# Nanobody variants against an SRCR domain-containing protein

The target is a deuterostome SRCR domain-containing protein, possibly a single domain of it: MQHTVILLTVRLVGGQASNEGRIEVYHDGQWGTVCDDYWDDNDASVICRQLGFGSSGTAFGSANFGEGSGEIWYDDVACSGHEANIDECGSRGWGIHNCVHGEDAGVFCSTSTGDDPSTV

The starting binder is a 119-residue nanobody (VHH): QVQLVESGGGLVQAGGSLRLSCAASGIISNLFKIGWYRQAPGKERELVAGIKLDNGYTYYADSVKGRFTISRDNAKNTVYLQMNSLKPEDTAVYYCAANDYRRPYEEYWGQGTQVTVSS

Here is the predicted structure of the unmutated complex.
């Protein structure tokens, strides 16, 4: 049985578990980071939903999960909290930022979900 | 509204020092970050140094680490850039910019101050 592999364009790095870490986004052939300017729990929750952890995320800043390297792909991310993916949220545009990696954003995602499929 | 006024630019010989000031006024209670940028002729504007206003975290471009120091005087609402060991390649217009929690996607910018480093 062959399965279609869905490539993730977002990953969490540097956490002690898979549900937390620095956010890295794949774009233009490279993994890059998200600046913590204006970064809030609405934004974190979108990341957590995109990764399949559920709709509850906690935002972290100032490279809480370590500094990344290379590009900073997102700055001033402005999710409403309803988006399925971070690329549906407002931002400055790819690679446009006023940041350094000491400002890399992270998340902690709840492992319990409000969207338990066994409830109606 | 926020107003930023830079001062302290000028002509200096290589190896010398200058201190730039960025005075912030107006409705400044929501500023969370103030930074220095520079733009040399024919080049894009680049980050030089910055300071986060809530926790005092400072950060620097690699090209200026160890030579430039950013600091803040809260009583005067002023951010300083101490530039030591200046090189001709530091020649640029230096701008102060601030970020405000109420205004995503926008910075407040100063008018800029010229720094010229002669060899």
């Amino acid at each position: 049985m062959q399965h279609t592999v869905i490539l993730l364009t977002v990953r969490l790095v540097g956490g002690q578990a898979s549900n937390e870490g620095r956010i890295e986004v794949y774009h233009d052939g490279q993994w890059g980071t998200v600046c913590d300017d204006y970064w809030d729990d609405n934004d974190a929750s979108v990341i957590c939903r995109q990764l399949g952890f559920g709709s509850s995320g906690t935002a972290f800043g100032s490279a809480n999960f370590g500094e990344g390297s290379g590009e900073i792909w997102y700055d001033d991310v402005a999710c409403s909290g309803h988006e399925a993916n971070i690329d549906e949220c407002g931002s400055r545009g790819w690679g446009i930022h006023n940041c350094v990696h000491g400002e890399d954003a992270g998340v902690f995602c709840s492992t319990s979900t409000g969207d338990d499929p066994s409830t109606v | 509204q926020v107003q930023l006024v830079e001062s302290g630019g000028g002509l200096v010989q290589a190896g010398g020092s200058l201190r730039l000031s960025c005075a912030a006024s107006g409705i400044i209670s929501n500023l969370f970050k103030i930074g220095w940028y520079r733009q040399a002729p024919g080049k894009e504007r680049e980050l030089v140094a910055g300071i986060k206003l809530d926790n005092g975290y400072t950060y620097y471009a690699d090209s200026v680490k160890g030579r430039f120091t950013i600091s803040r005087d809260n009583a005067k609402n002023t951010v300083y850039l101490q530039m030591n060991s200046l090189k001709p390649e530091d020649t640029a217009v230096y701008y102060c910019a601030a970020n405000d929690y109420r205004r995503p996607y926008e910075e407040y910018w100063g008018q800029g101050t010229q720094v010229t480093v002669s060899s």

The site lies in target loops and comprises D36, D37, Y38, D40, S62, A63, E67, D76, V77, A78, N98, C99, V100, G102 and E103. All structures and binding outcomes here are predictions, not laboratory measurements.

Numbering is sequential along each chain, without an antibody scheme. Changes are always in the binder, and each variant is compared with the parent sequence, the best design up to that point. The starting binder has no reliably predicted position on the target.

## 1. F32L, K52Q, N55R and Y101N

Together, F32L in CDR1, K52Q and N55R in CDR2, and Y101N in CDR3 are expected to hurt. Neither parent nor variant docks convincingly, so contacts cannot explain the difference. The starting sequence is kept.

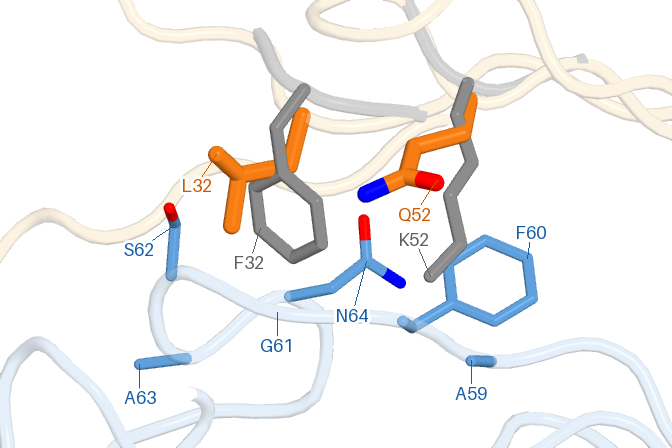
K52Q and F32L near target residues A59 to N64, with the old binder laid onto the new pose; old side chains are gray, new ones orange and target residues blue. Dashes in these pictures mark polar contacts in a single prediction; the description keeps to bonds found in a majority of the models.

## 2. F32R, Y57N, Y59L and P104Q

The variant with F32R in CDR1, Y57N and Y59L in CDR2, and P104Q in CDR3 is predicted to bind more weakly. It removes three aromatic rings, but its placement remains too uncertain to show a cause. The parent sequence stands.

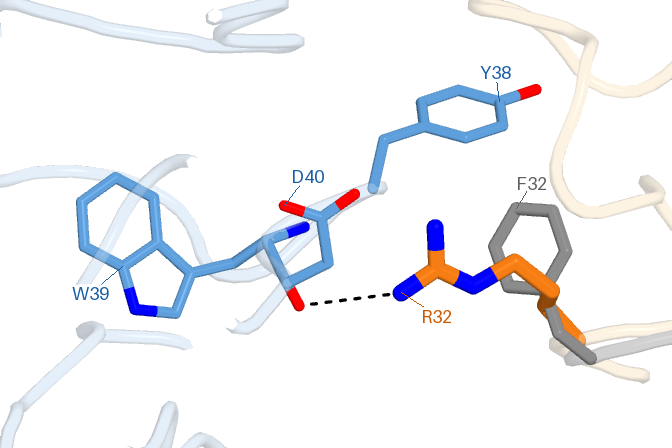
F32R with target Y38, W39 and D40, the old binder overlaid on the new pose.

## 3. N99K

With N99K in CDR3, the modelled interaction gets stronger. The binder now takes up a defined position, where K99 packs against target D37 and Y38 and forms salt bridges with target D37 and D76. Replacing a short, neutral amide with a long, positive side chain probably suits these aspartates well enough to outweigh repulsion from nearby target R92. This variant becomes the parent sequence.

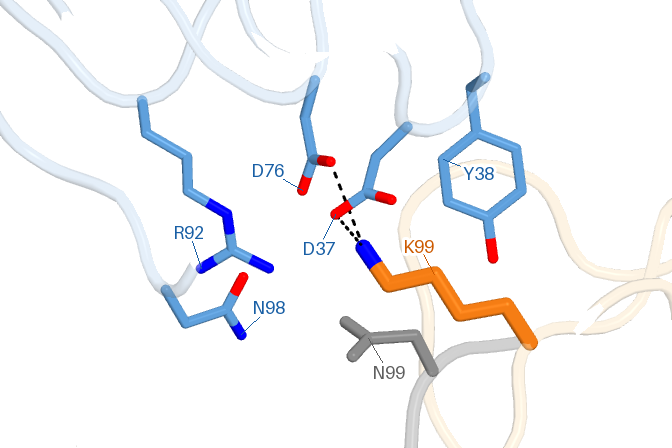
N99K with target D37, Y38, D76, R92 and N98.

## 4. K33N, Y59H, D100V and P104K

Combining K33N in CDR1, Y59H in CDR2, and D100V and P104K in CDR3 is expected to hurt badly. In the parent, K33 forms salt bridges with target D37 and E103, while Y59 rests on target V100, G102 and E103 and hydrogen-bonds to the last. Binder P104 packs against target Y38, which D100 only grazes.

The variant cannot be placed reliably. Losing the K33 charge is a plausible cause, though no change is tested alone. None is kept.

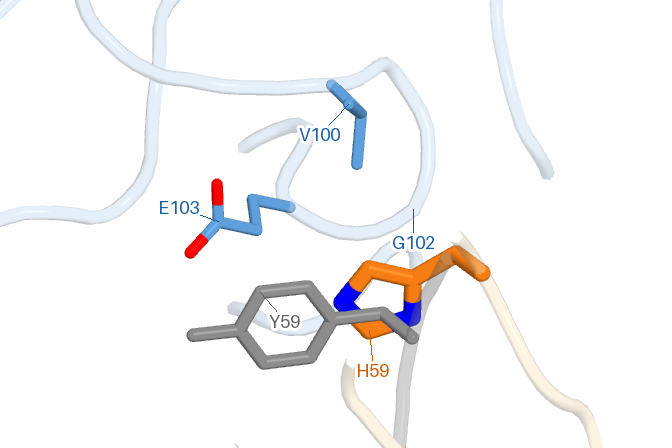
Y59H with target V100, G102 and E103.

## 5. N30R and Y101R

N30R in CDR1 and Y101R in CDR3 give a variant predicted to bind more tightly. Position 30 makes no lasting contact before or after, and R101 only brushes target Y38, where Y101 had no stable contact. Binder P104 and Y105 lose their packing against target Y38 and D76, respectively. These contacts do not explain the gain, although added positive charge may favor approach to the acidic loops. Both changes are carried forward.

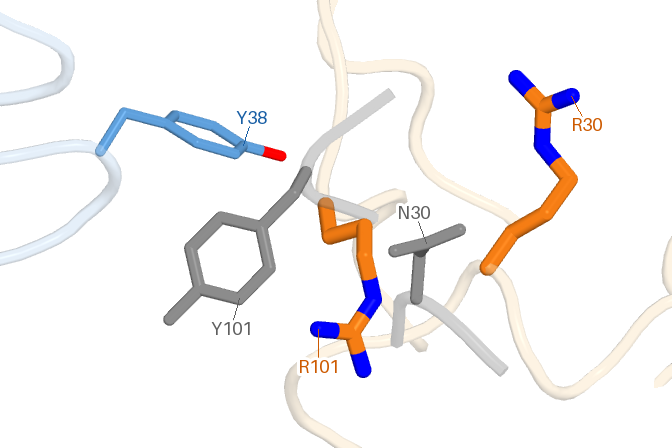
Y101R and N30R with target Y38.

## 6. F32Y and P104N

The pair F32Y in CDR1 and P104N in CDR3 is expected to help. F32 packed against target D37 and Y38, whereas Y32 makes only glancing contact with D37. Neither residue at position 104 engages the target consistently.

The likely benefit lies in binder R103, which now packs against target Y38 and hydrogen-bonds to the backbone of target Y38 and D76. Removing the neighboring proline may free the loop to allow this. Meanwhile, binder K99 loses a hydrogen bond to target N98, and binder Y105 leaves target Y38. Both changes join the parent sequence.

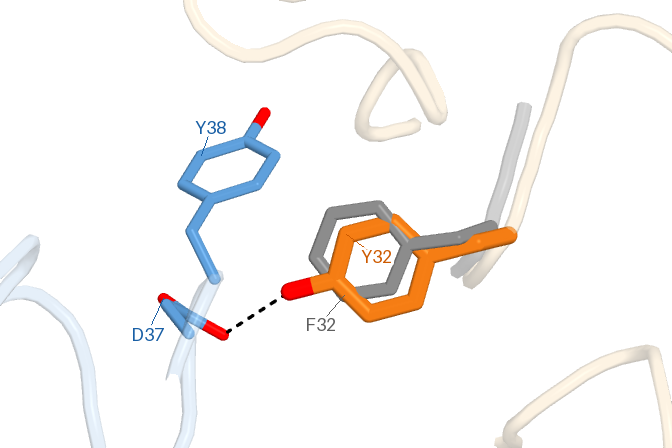
F32Y with target D37 and Y38.

## 7. Y32D and Y59S

After Y32D in CDR1 and Y59S in CDR2, the modelled interaction gets much weaker. D32 loses the marginal contact with target D37 and adds negative charge near an acidic surface. Where Y59 covered target V100, G102 and E103, the small serine reaches only G102. Either effect could contribute, and the variant is dropped.

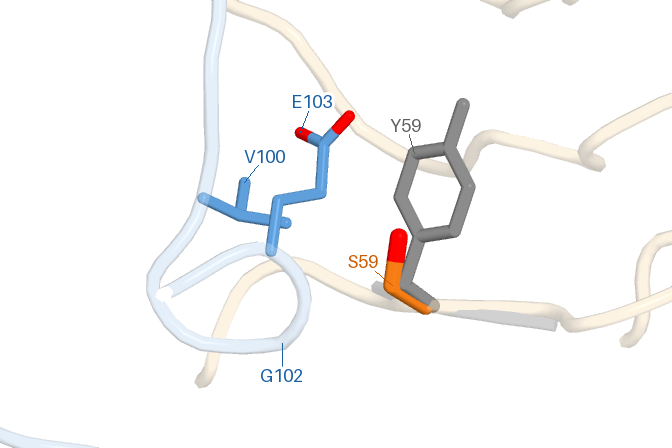
Y59S with target V100, G102 and E103.

## 8. K99R and R103I

K99R and R103I, both in CDR3, are predicted to weaken binding sharply. R99 retains the salt bridges to target D37 and D76 and the packing on target Y38, though it no longer packs on D37. The larger loss is at position 103. Arginine there hydrogen-bonded to the backbone of target Y38, D76 and V77 and packed against target Y38 and A78, while isoleucine holds no contact. Its lack of side-chain hydrogen-bond donors makes R103I the likelier cause. The parent sequence is retained.

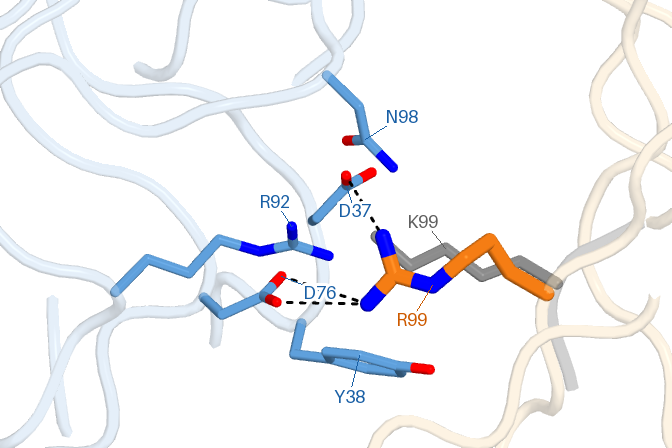
K99R with target D37, Y38, D76, R92 and N98.

## 9. Y57W and R103M

A variant carrying Y57W in CDR2 and R103M in CDR3 is predicted to bind far more weakly. The parent's Y57 lies against target S62 and G102 and hydrogen-bonds to their backbone. Tryptophan is bulkier and lacks the hydroxyl, while methionine cannot supply the backbone hydrogen bonds of R103. With both positions altered, no dependable docking remains, and neither change is kept.

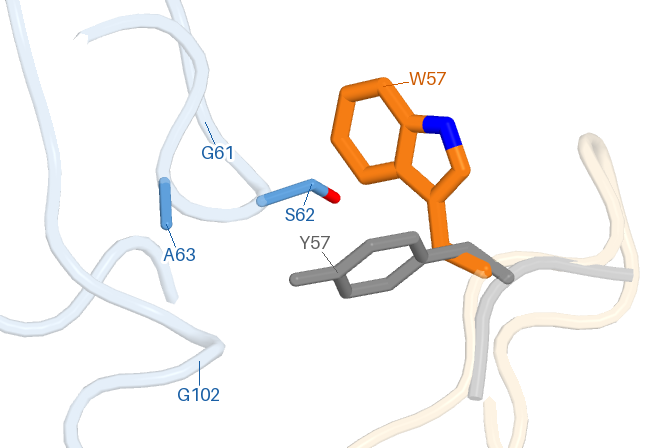
Y57W with target G61, S62, A63 and G102, the variant overlaid on the earlier design's pose.

## 10. Y32S and K52S

Y32S in CDR1 with K52S in CDR2 is expected to hurt considerably. Neither serine keeps a target contact. Y32 had little to lose, but K52 formed a salt bridge with target D36 and a hydrogen bond to target S62. Elsewhere, binder Y57 loses its backbone hydrogen bonds to target S62 and G102, and binder R103 its bond to target D76.

New salt bridges, from binder K33 to target D36 and binder R103 to target D40, do not compensate. This suggests that K52 helps align the interface. The parent sequence is unchanged.

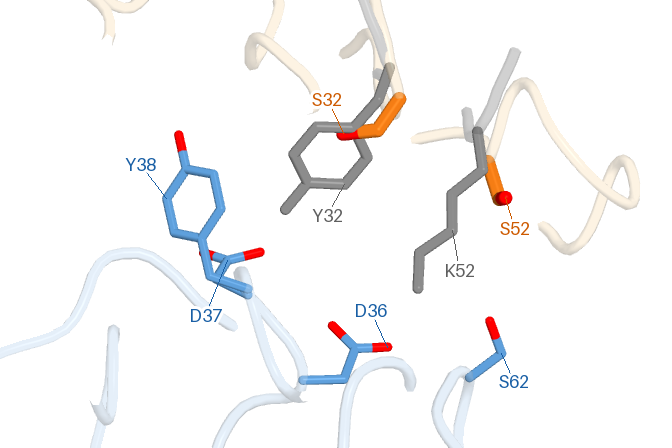
K52S and Y32S with target D36, D37, Y38 and S62.

## 11. Y57W, Y59K, R101K and R103K

With Y57W and Y59K in CDR2 and R101K and R103K in CDR3, the modelled interaction gets far weaker. The binder has no settled position despite gaining positive charge. It gives up both tyrosines that pack around target G102, and lysine offers fewer hydrogen-bond donors than R103 presented to the target backbone. R101 had only skimmed target Y38. Charge alone appears insufficient, and the variant is discarded.

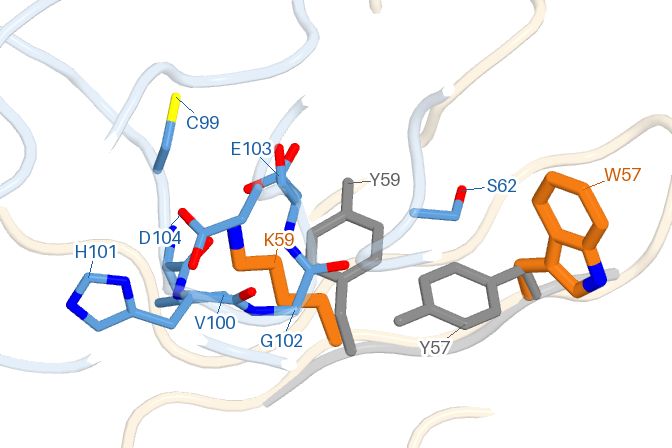
Y57W and Y59K with target S62 and C99 to D104, the variant overlaid on the earlier design's pose.

## 12. Y32W and D100H

Y32W in CDR1 and D100H in CDR3 are together expected to hurt. W32 packs against target D37 more fully than Y32 did, and H100 preserves the backbone hydrogen bond to target Y38. The contacts offer no clear reason for the decline. The parent sequence stays.

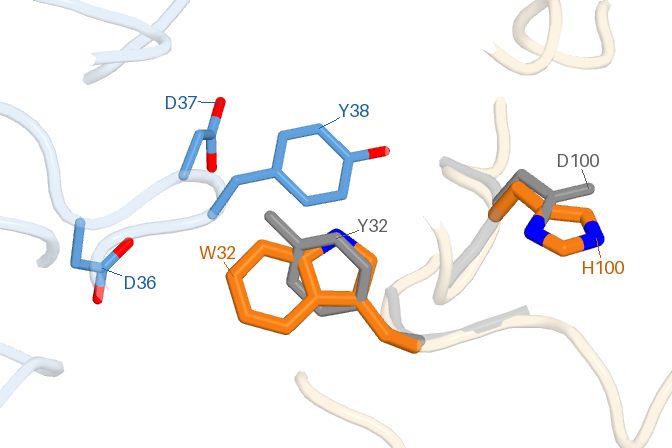
Y32W and D100H with target D36, D37 and Y38.

## 13. K33L and E107G

Introducing K33L in CDR1 and E107G in CDR3 leads to much weaker predicted binding. Leucine cannot replace the salt bridges from K33 to target D37 and E103. Glycine removes the side chain with which E107 paired with target R92 and hydrogen-bonded to target N98. The variant's placement becomes uncertain, as it did when K33 was replaced in variant 4. It is not carried forward.

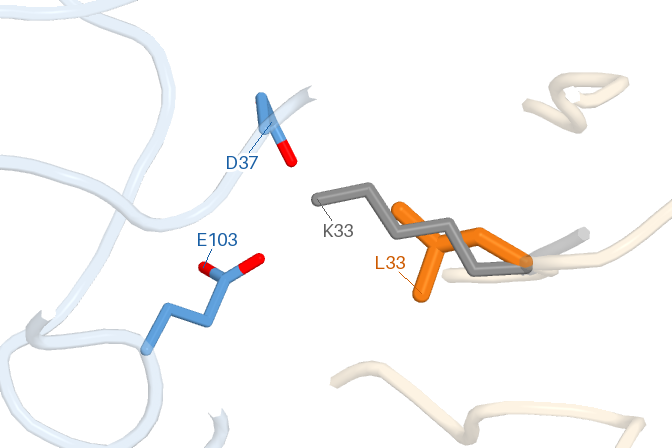
K33L with target D37 and E103, the variant overlaid on the earlier design's pose.

## 14. K52Q, Y59G, R101M and R103L

K52Q and Y59G in CDR2, with R101M and R103L in CDR3, are expected to hurt severely. The set removes the charge facing target D36, the ring lying on target V100, G102 and E103, and both arginines touching target Y38. No reliable complex is predicted, and the loss cannot be assigned to one change. The parent sequence is kept.

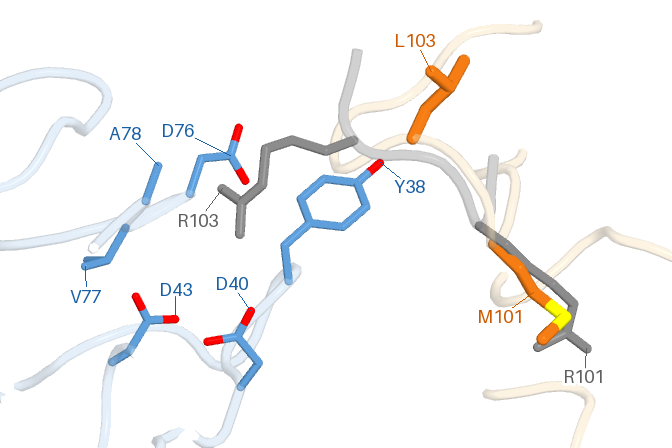
R103L and R101M with target Y38, D40, D43, D76, V77 and A78, the variant overlaid on the earlier design's pose.

## 15. L31I, Y32V, D54E and T58P

With L31I and Y32V in CDR1 and D54E and T58P in CDR2, the binder is predicted to bind more tightly. None of the new residues contacts the target consistently, and of the old ones only Y32 touched it, lightly at D37. The effect is probably indirect, perhaps through loop shape. An unfavorable approach of binder D62 to target E67 disappears, as does the salt bridge from binder E107 to target R92. All four changes enter the parent sequence.

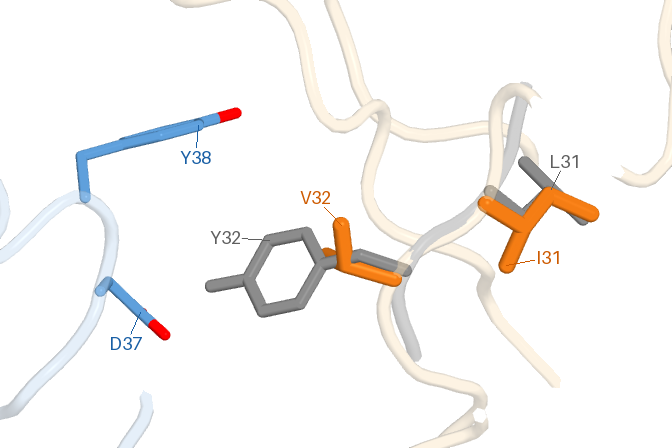
Y32V and L31I with target D37 and Y38.

## 16. I28T, V32F, K99R and R103I

The modelled interaction gets much weaker with I28T and V32F in CDR1 and K99R and R103I in CDR3. The parent's I28 and V32 make no lasting contact, whereas K99 engages target D37, Y38 and D76, and R103 bonds to the target backbone. The variant no longer docks convincingly. It repeats the CDR3 pair of variant 8, which is the likely cause, and is dropped.

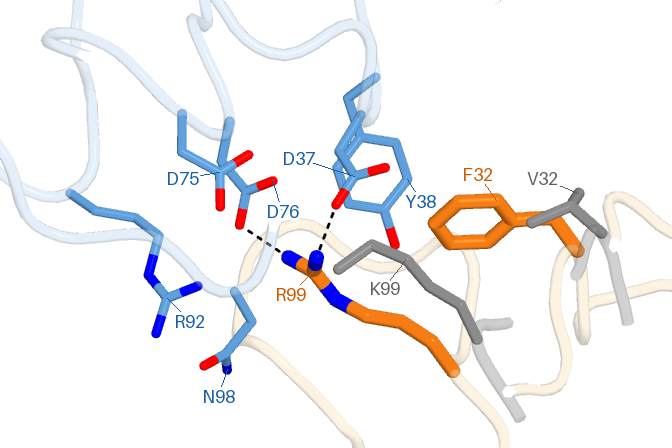
K99R and V32F with target D37, Y38, D75, D76, R92 and N98.

## 17. K99R and R103L

K99R and R103L in CDR3 give a variant predicted to bind far more weakly, with no well-defined position on the target. Arginine preserves the charge that K99 directs at target D37 and D76, but leucine cannot reproduce the hydrogen bonds from R103 to the backbone of target Y38, D76 and V77. That loss probably dominates, although neither position is changed alone here. The parent sequence is retained.

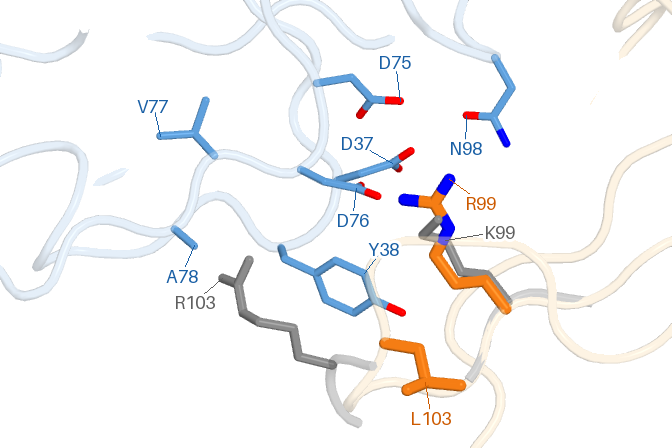
K99R and R103L with target D37, Y38, D75 to A78 and N98, the variant overlaid on the earlier design's pose.

## Final design and what the target favors

The best design overall is variant 15: QVQLVESGGGLVQAGGSLRLSCAASGIISRIVKIGWYRQAPGKERELVAGIKLENGYPYYADSVKGRFTISRDNAKNTVYLQMNSLKPEDTAVYYCAAKDRRRNYEEYWGQGTQVTVSS

It differs from the start by N30R, L31I, F32V, D54E, T58P, N99K, Y101R and P104N. Its interface is modelled with confidence, and it is predicted to bind far more tightly than the starting binder.

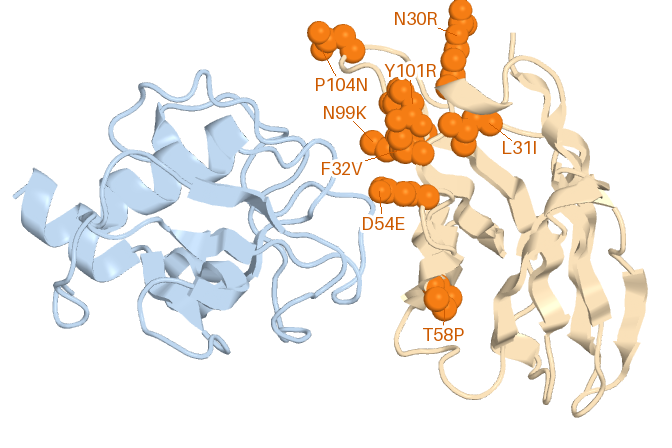
The final complex, with the target in pale blue, the binder in pale orange and side chains that differ from the start as orange spheres.

The predictions favor positive side chains placed against the target's acidic loops: binder K33 against D37 and E103, K52 against D36, and K99 against D37 and D76. Only N99K is supported by a change made alone. Binder position 103 appears to need arginine, which hydrogen-bonds to the backbone of target Y38, D76 and V77 and packs against target Y38 and A78. Tyrosines are favored at binder positions 57 and 59, where they cover target S62, V100, G102 and E103.

Around this core, binder D100 and R102 make backbone hydrogen bonds with target Y38, and binder E107 hydrogen-bonds to target N98. In the framework, L47 packs against target C99 and V100, and K65 pairs with target E67.

The predictions argue against neutralizing binder K33 or K52, replacing either tyrosine, or putting a hydrophobic residue or lysine at position 103, although each was tried only alongside other changes. Extra bulk at binder position 32 shows no benefit. The later gains come from positions with little direct contact, with the core side chains left intact.